# Side-chain edits in a minibinder against dTTP/UTP pyrophosphatase

This site on a Pseudomonadota dTTP/UTP pyrophosphatase poses a problem of mixed chemistry. A helix presents nonpolar side chains among charged ones, flanked by a largely polar loop and a strand, and a 63-residue minibinder had to complement all three.

Target sequence: MQTRTLMLASASPRRAELLSQIGVEFIQQPVDLDESALTNEPPKAQVLRLAAEKANAAWLQVEGTAQVVLASDTMVVLDNQALGKPRNAEHARSMLQSLSGRQHEVMTSVSVRDATRQKTLCVVTQVVFGPLTAVQIDDYWATGEPVDKAGAYGIQGIGGQFVKSINGSYSAVVGLPLYETVQLLKEFEVMS

Starting binder: SEEEKEEIIEILNEIYNILLSILQELYEYFFENGAPSEALEIVKEGEEIVDRAYVELVLEVLQ

Modelled complex:
Amino acid sequence: MQTRTLMLASASPRRAELLSQIGVEFIQQPVDLDESALTNEPPKAQVLRLAAEKANAAWLQVEGTAQVVLASDTMVVLDNQALGKPRNAEHARSMLQSLSGRQHEVMTSVSVRDATRQKTLCVVTQVVFGPLTAVQIDDYWATGEPVDKAGAYGIQGIGGQFVKSINGSYSAVVGLPLYETVQLLKEFEVMS
Amino acid sequence: SEEEKEEIIEILNEIYNILLSILQELYEYFFENGAPSEALEIVKEGEEIVDRAYVELVLEVLQ
Repeated sequence: MQTRTLMLASASPRRAELLSQIGVEFIQQPVDLDESALTNEPPKAQVLRLAAEKANAAWLQVEGTAQVVLASDTMVVLDNQALGKPRNAEHARSMLQSLSGRQHEVMTSVSVRDATRQKTLCVVTQVVFGPLTAVQIDDYWATGEPVDKAGAYGIQGIGGQFVKSINGSYSAVVGLPLYETVQLLKEFEVMS
Repeated sequence: SEEEKEEIIEILNEIYNILLSILQELYEYFFENGAPSEALEIVKEGEEIVDRAYVELVLEVLQ
């Protein structure tokens, strides 16, 4: 039985679906922030900060509609550089070529807070791509799936065929580390 | 001031990078030398402490 109301401060349908899959009820209310890196900010520091800032921004707007807020941020990192969303087919090709046959990291942070406390963590997952051909890359772009995805791929869909292995959390790569999220939600008395 | 906030943030990010590098090197050392799982877990707990401290400090500076 869920005893506290939860707000998901994310527009991501993947995060909403993940929470729903584990039986958590929530109100979804995304926030809008400048997500740029601070000076000399490593990707892991950035993803931690952004999740916490999103949770705090959502908390300011909660006005009694929820007792707990959860926010998250996800980055695809190669050679210590965050890969964003592709701007066009050429950019997506460049990103996927750089990931081809190599390991990269997916960093997903979660921040949970209530009126008196906040806890933020980051789950880092290693993802290895098999080698990709130019035809595979172009065919993938034509599906439309990579358009709104960091690193120009999604593991949950058609892009899953590119992933040779992972070491870490599958759900974190999708968008929300469910094991760690459940622990946080129990700690904040959203789940029993 | 805004200039002081930026200087503090640069220092925090440098310290964060150094601490993570040290923890990564400790983890690799323990793993390569067959350390017990408790040693690997202590390094992981250290990383969590560093992450939490960083978030608290950076948010305080940005206020």

In the starting design, binder helix 1 ran along the target loop from Leu38 to Pro42, while helix 2 faced the target helix from Lys44 to Ala52 and the strand at Lys119 and Thr120. All structures were computed, so every effect on binding is a prediction rather than a measurement. Each variant was made from, and compared with, the best design so far. Residues belong to the binder unless assigned to the target.

## 1. I9W and D51Q

I9W with D51Q was predicted to be severely damaging. Ile9 had rested against target Leu38, while Asp51 had formed a salt bridge with target Lys44 and touched target Leu48. The variant could not be placed reliably, so added bulk and lost charge remained only possible causes.

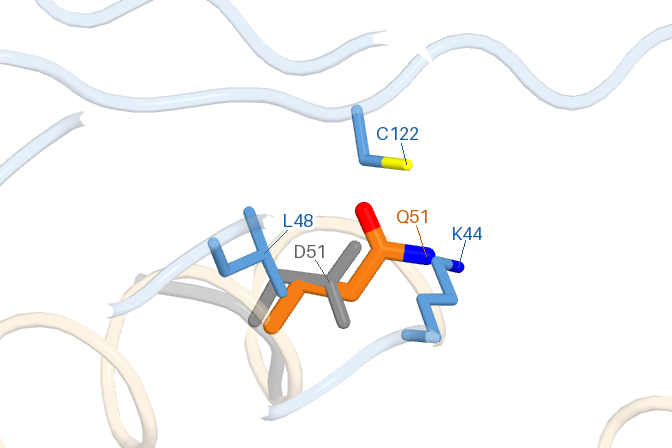
D51Q near target Lys44, Leu48 and Cys122, with the variant overlaid on the earlier pose (old side chain gray, new orange, target residues blue). Dashes in these pictures mark polar contacts in a single prediction; a bond that most other predictions lack is treated as absent in the text.

## 2. E47D and L59Y

Combining E47D and L59Y was predicted to impair binding greatly. The shorter Asp47 kept the salt bridge to target Lys44, while position 59 exchanged target Ala52 for target Asn56. Tyrosine may have fitted poorly where leucine had sat, although the two edits were not separated.

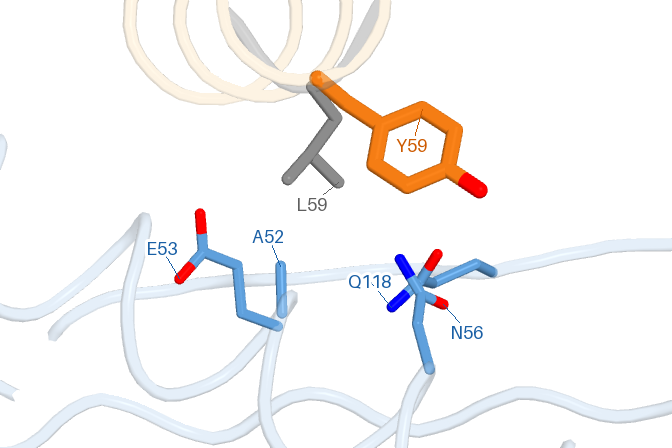
L59Y beside target Ala52, Glu53 and Asn56.

## 3. D51N and L59M

The D51N and L59M variant was predicted to be deleterious. Uncharged Asn51 still touched target Leu48 but gave up the salt bridge to target Lys44. Met59 retained target Ala52 and also reached target Glu53, making the lost charge pair the likelier cause.

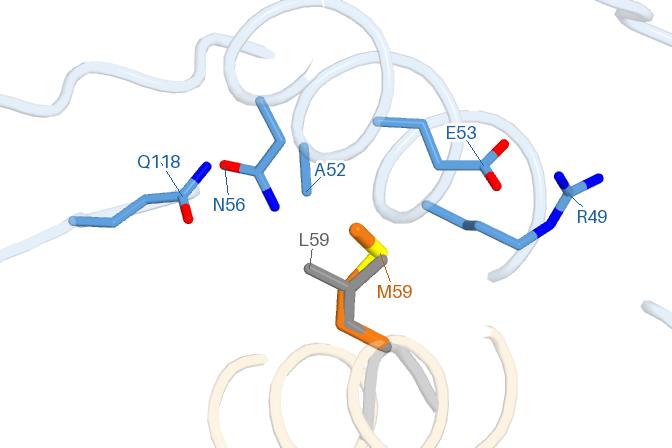
L59M among target Arg49, Ala52 and Glu53.

## 4. E14N and R52Y

Together, E14N and R52Y were predicted to be neutral. Asn14 turned a marginal contact with target Asn40 into a hydrogen bond. Arg52 had lain against the similarly charged target Lys119, whereas Tyr52 only grazed target Gln118. Loss of the salt bridge between Glu47 and target Lys44 may have offset any gain.

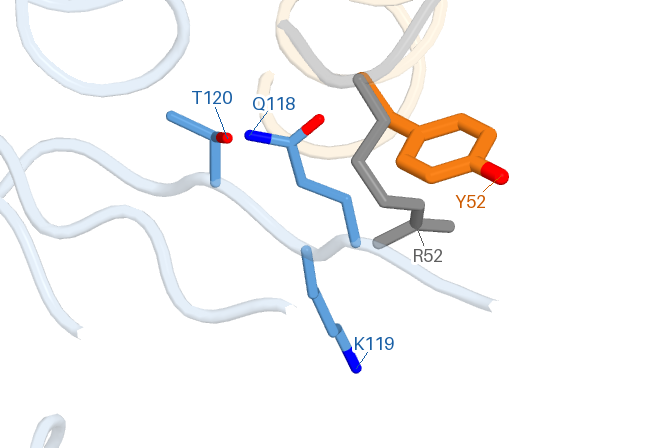
R52Y alongside target Gln118, Lys119 and Thr120.

## 5. E14L and V58K

E14L plus V58K was predicted to be strongly deleterious, and no dependable bound arrangement emerged. Glu14 had only brushed target Asn40, but Val58 had packed against target Arg49, where a lysine would plausibly be repelled.

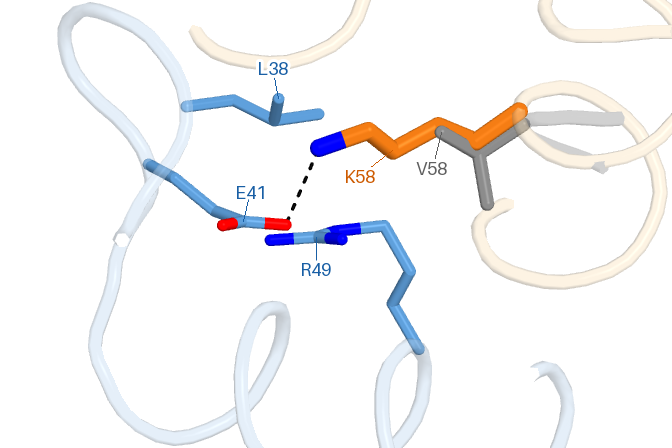
V58K with target Leu38, Glu41 and Arg49.

## 6. V55N and V58S

Introducing V55N and V58S was predicted to impair binding severely. Val55 had contacted target Leu48 and Thr120, and Val58 target Arg49. The variant's placement was uncertain, but exchanging both valines for polar residues probably removed useful nonpolar packing.

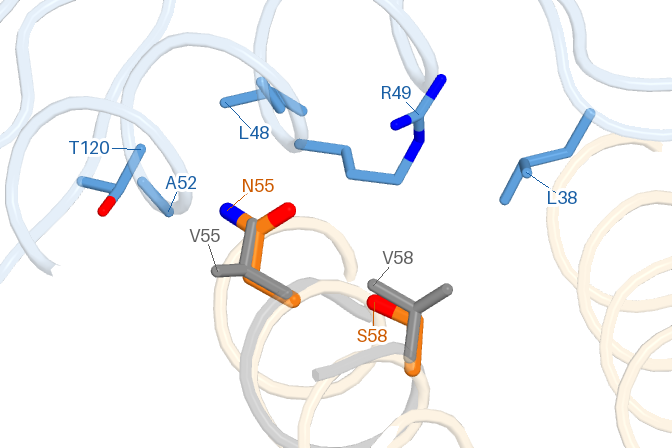
V55N and V58S overlaid on the earlier pose, near target Leu48, Arg49 and Thr120.

## 7. R52D and V55I

R52D with V55I was predicted to be tolerated, with little net change. Ile55 preserved the valine's contacts with target Leu48 and Thr120, consistent with their similar branched shapes. Asp52 removed the like-charge pairing with target Lys119, but also the packing there, and scarcely reached target Thr120.

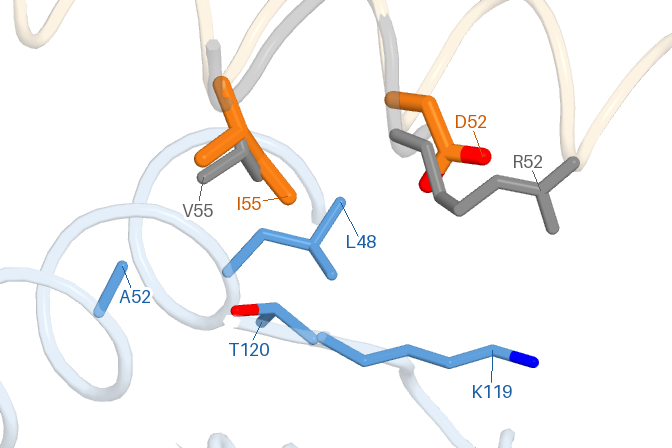
V55I and R52D facing target Leu48, Lys119 and Thr120.

## 8. E6Y and R52M

The pairing of E6Y and R52M was predicted to be damaging. Tyr6 lost the glutamate's hydrogen bond to target Thr39 and hardly met target Leu38. Met52 left target Lys119 for a glancing contact with target Thr120. Neither new side chain appeared to replace what it had removed.

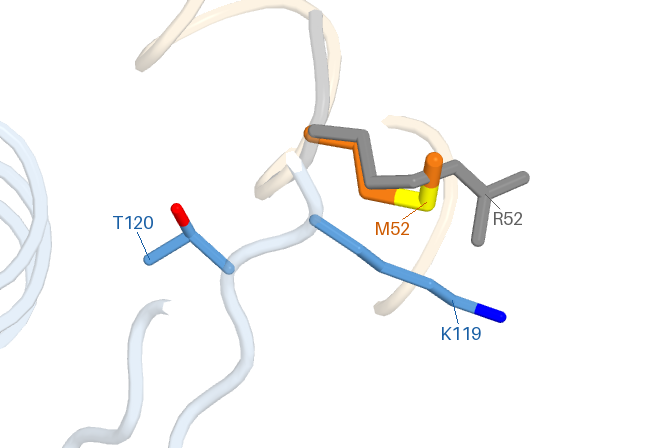
R52M next to target Lys119 and Thr120.

## 9. E10A and V58I

E10A with V58I was predicted to improve binding, and both edits were carried forward. Ala10 touched target Thr39, as the glutamate had. Ile58 kept target Arg49 and added target Leu38, while Tyr16 gained contact with target Lys44 and Leu62 with target Leu38. Isoleucine's extra carbon may have filled space between the target's loop and helix, though E10A could also have contributed.

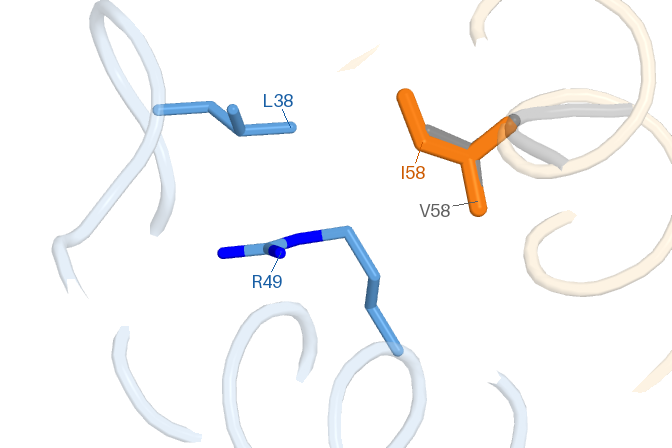
V58I with target Leu38 and Arg49.

## 10. E6D and L59M

E6D and L59M were predicted to be jointly neutral. The shorter Asp6 lost the hydrogen bond to target Thr39, while Met59 touched target Glu53 in addition to target Ala52. This tolerance of methionine pointed further to D51N as the liability in variant 3.

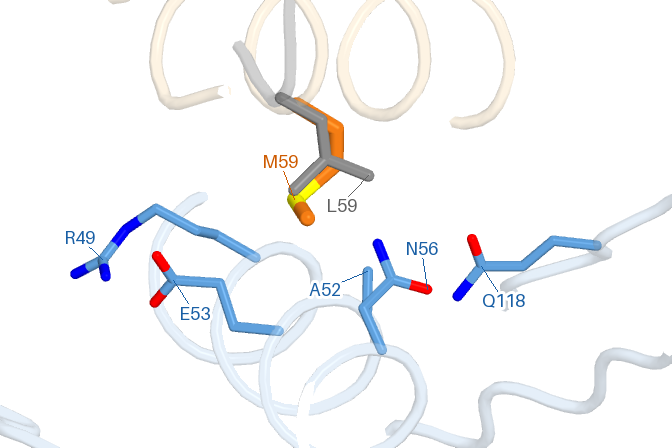
L59M near target Ala52, Glu53 and Asn56.

## 11. G46A and R52Q

Adding G46A and R52Q was predicted to be advantageous, and this variant became the best design so far. Gln52 removed the positive charge beside target Lys119 and hydrogen-bonded to the backbone of target Gln118 and Thr120. Tyrosine, aspartate and methionine had made no such bonds, suggesting that the amide offered more than charge relief. Position 46 had no persistent target contact before or after, but alanine may have helped by stabilizing helix 2.

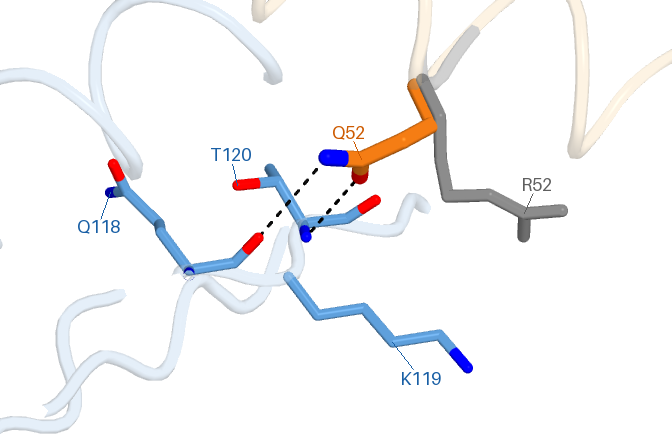
R52Q beside target Gln118, Lys119 and Thr120.

## 12. I9A and N13Q

I9A combined with N13Q was predicted to impair binding. Ala9 no longer reached target Leu38. Gln13 lay against target Glu41 and Pro42 but lacked the asparagine's hydrogen bond to the backbone of target Thr39. Glu6 and Ala10 also lost that threonine, suggesting a looser hold on the loop.

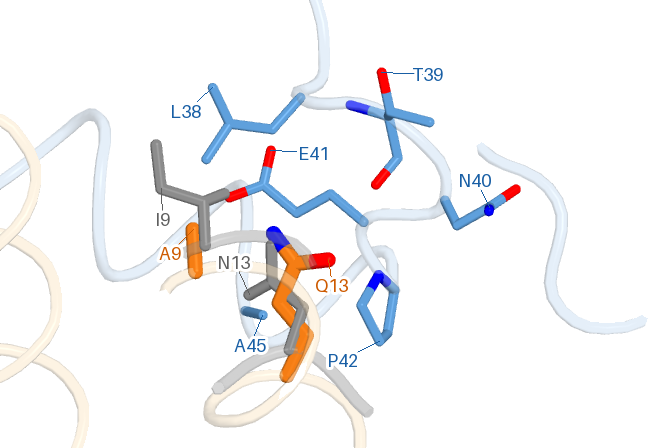
N13Q and I9A along target Leu38 to Pro42.

## 13. D51W and I58D

The D51W and I58D variant was predicted to be highly damaging, and it yielded no trustworthy pose. Tryptophan could not replace the salt bridge from Asp51 to target Lys44, and aspartate was presumably a poor substitute for Ile58 against target Leu38 and Arg49, despite the arginine's opposite charge.

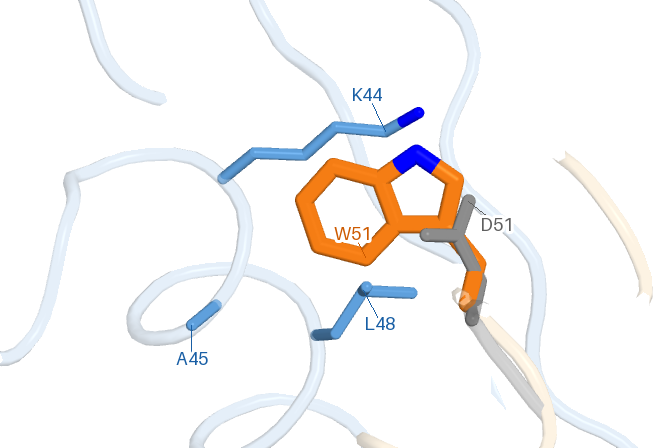
D51W overlaid on the earlier pose, with target Lys44, Ala45 and Leu48.

## 14. V55S and L62A

V55S together with L62A was predicted to be strongly deleterious. Ser55 kept target Leu48 but lost target Thr120, and Ala62 gave up the leucine's contacts with target Leu38 and Arg49. Both edits removed nonpolar surface from helix 2, a likely source of the penalty.

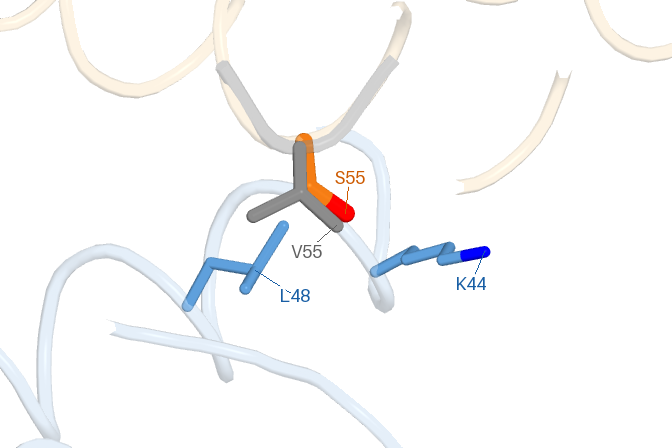
V55S near target Lys44 and Leu48, with the old binder overlaid on the new pose.

## 15. E6D and L20K

E6D plus L20K was predicted to be deleterious. Asp6 again lost the hydrogen bond to target Thr39. Leu20 had packed against target Lys44, where Lys20 now placed a like charge. The Glu47 bridge to that target lysine disappeared, as did the Gln52 bond to target Gln118. Because E6D had been tolerated in variant 10, repulsion was the more plausible explanation.

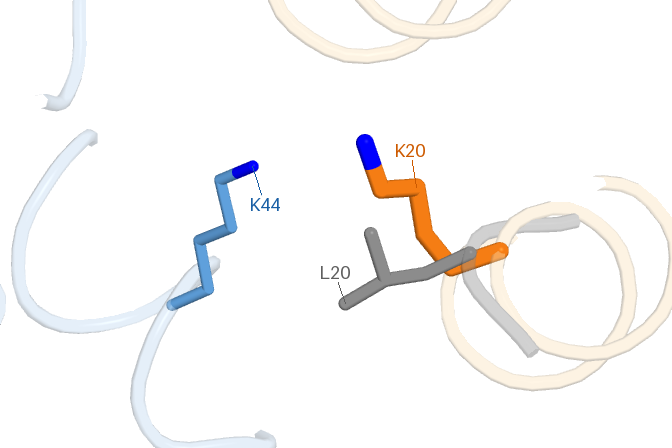
L20K beside target Lys44.

## 16. E47D and V55Y

With E47D and V55Y, binding was predicted to be greatly impaired. Asp47 retained the salt bridge to target Lys44. Tyr55 left target Leu48, touched target Ala52 and Thr120, and hydrogen-bonded to the backbone of target Gln118. Gln52, Ile58 and Leu59 each lost a contact, as though the ring had displaced its neighbors. E47D, also present in variant 2, could not be excluded as a cause.

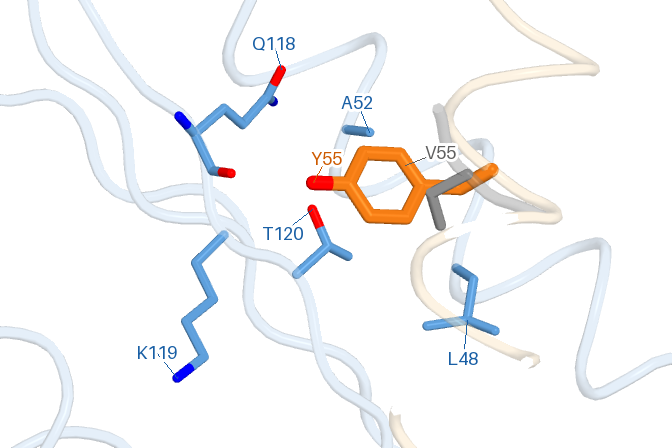
V55Y among target Leu48, Ala52, Gln118 and Thr120.

## 17. E47M and D51A

E47M with D51A was predicted to be severely damaging. Met47 made no lasting target contact, and Ala51 kept only target Leu48. Both salt bridges to target Lys44 were gone, which probably accounted for the large effect.

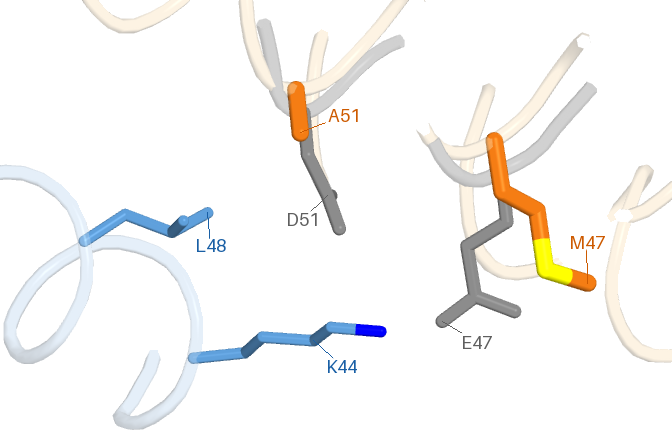
D51A and E47M opposite target Lys44 and Leu48.

## 18. E14D and I15T

The combination of E14D and I15T was predicted to be neutral and was not retained. Unlike Glu14, Asp14 packed against and hydrogen-bonded to target Asn40, while position 15 stayed out of steady contact. As in variant 4, a new bond to this asparagine brought no evident net benefit.

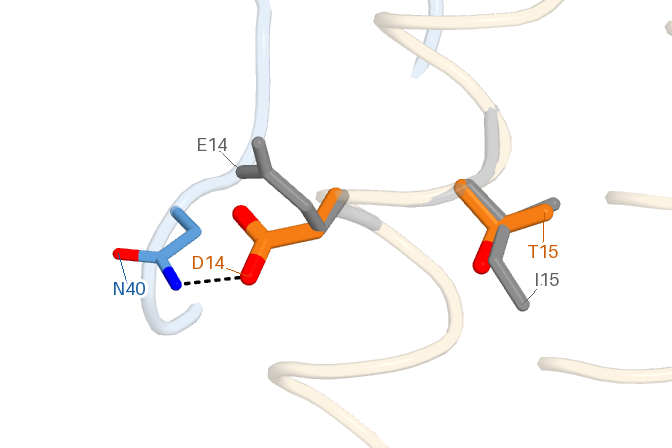
E14D and I15T with target Asn40.

## The best design and what the target favors

The best design overall was variant 11, which carried E10A, G46A, R52Q and V58I. It was predicted to bind far better than the starting design, and its interface was modeled with confidence.

Final binder: SEEEKEEIIAILNEIYNILLSILQELYEYFFENGAPSEALEIVKEAEEIVDQAYVELILEVLQ

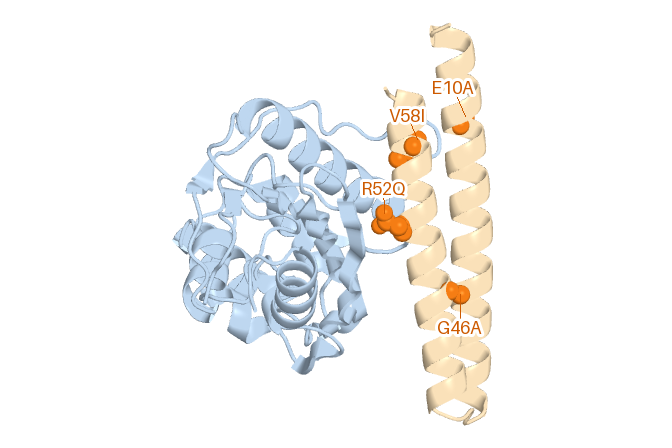
The whole final complex, with the target pale blue, the binder pale orange and side chains that differ from the start as orange spheres.

On binder helix 2, the predictions favored aliphatic side chains of suitable size: valine or isoleucine at 55 against target Leu48 and Thr120, Ile58 and Leu62 against target Leu38 and Arg49, and leucine or methionine at 59 against target Ala52. They also favored Glu47 and Asp51 as acidic partners for target Lys44, and the neutral amide of Gln52, introduced with Ala46, against the target strand's backbone. On helix 1, the preferred design held the target loop through Ile9, Asn13 and a small Ala10, with nonpolar Leu20 beside target Lys44.

Because edits came in pairs, individual liabilities remained inferences. The predictions nevertheless argued against removing the acid at 51, placing lysine at 20 or 58, making 55 or 58 polar, introducing large aromatic rings at 9, 55 or 59, and trimming Ile9 or Leu62 to alanine.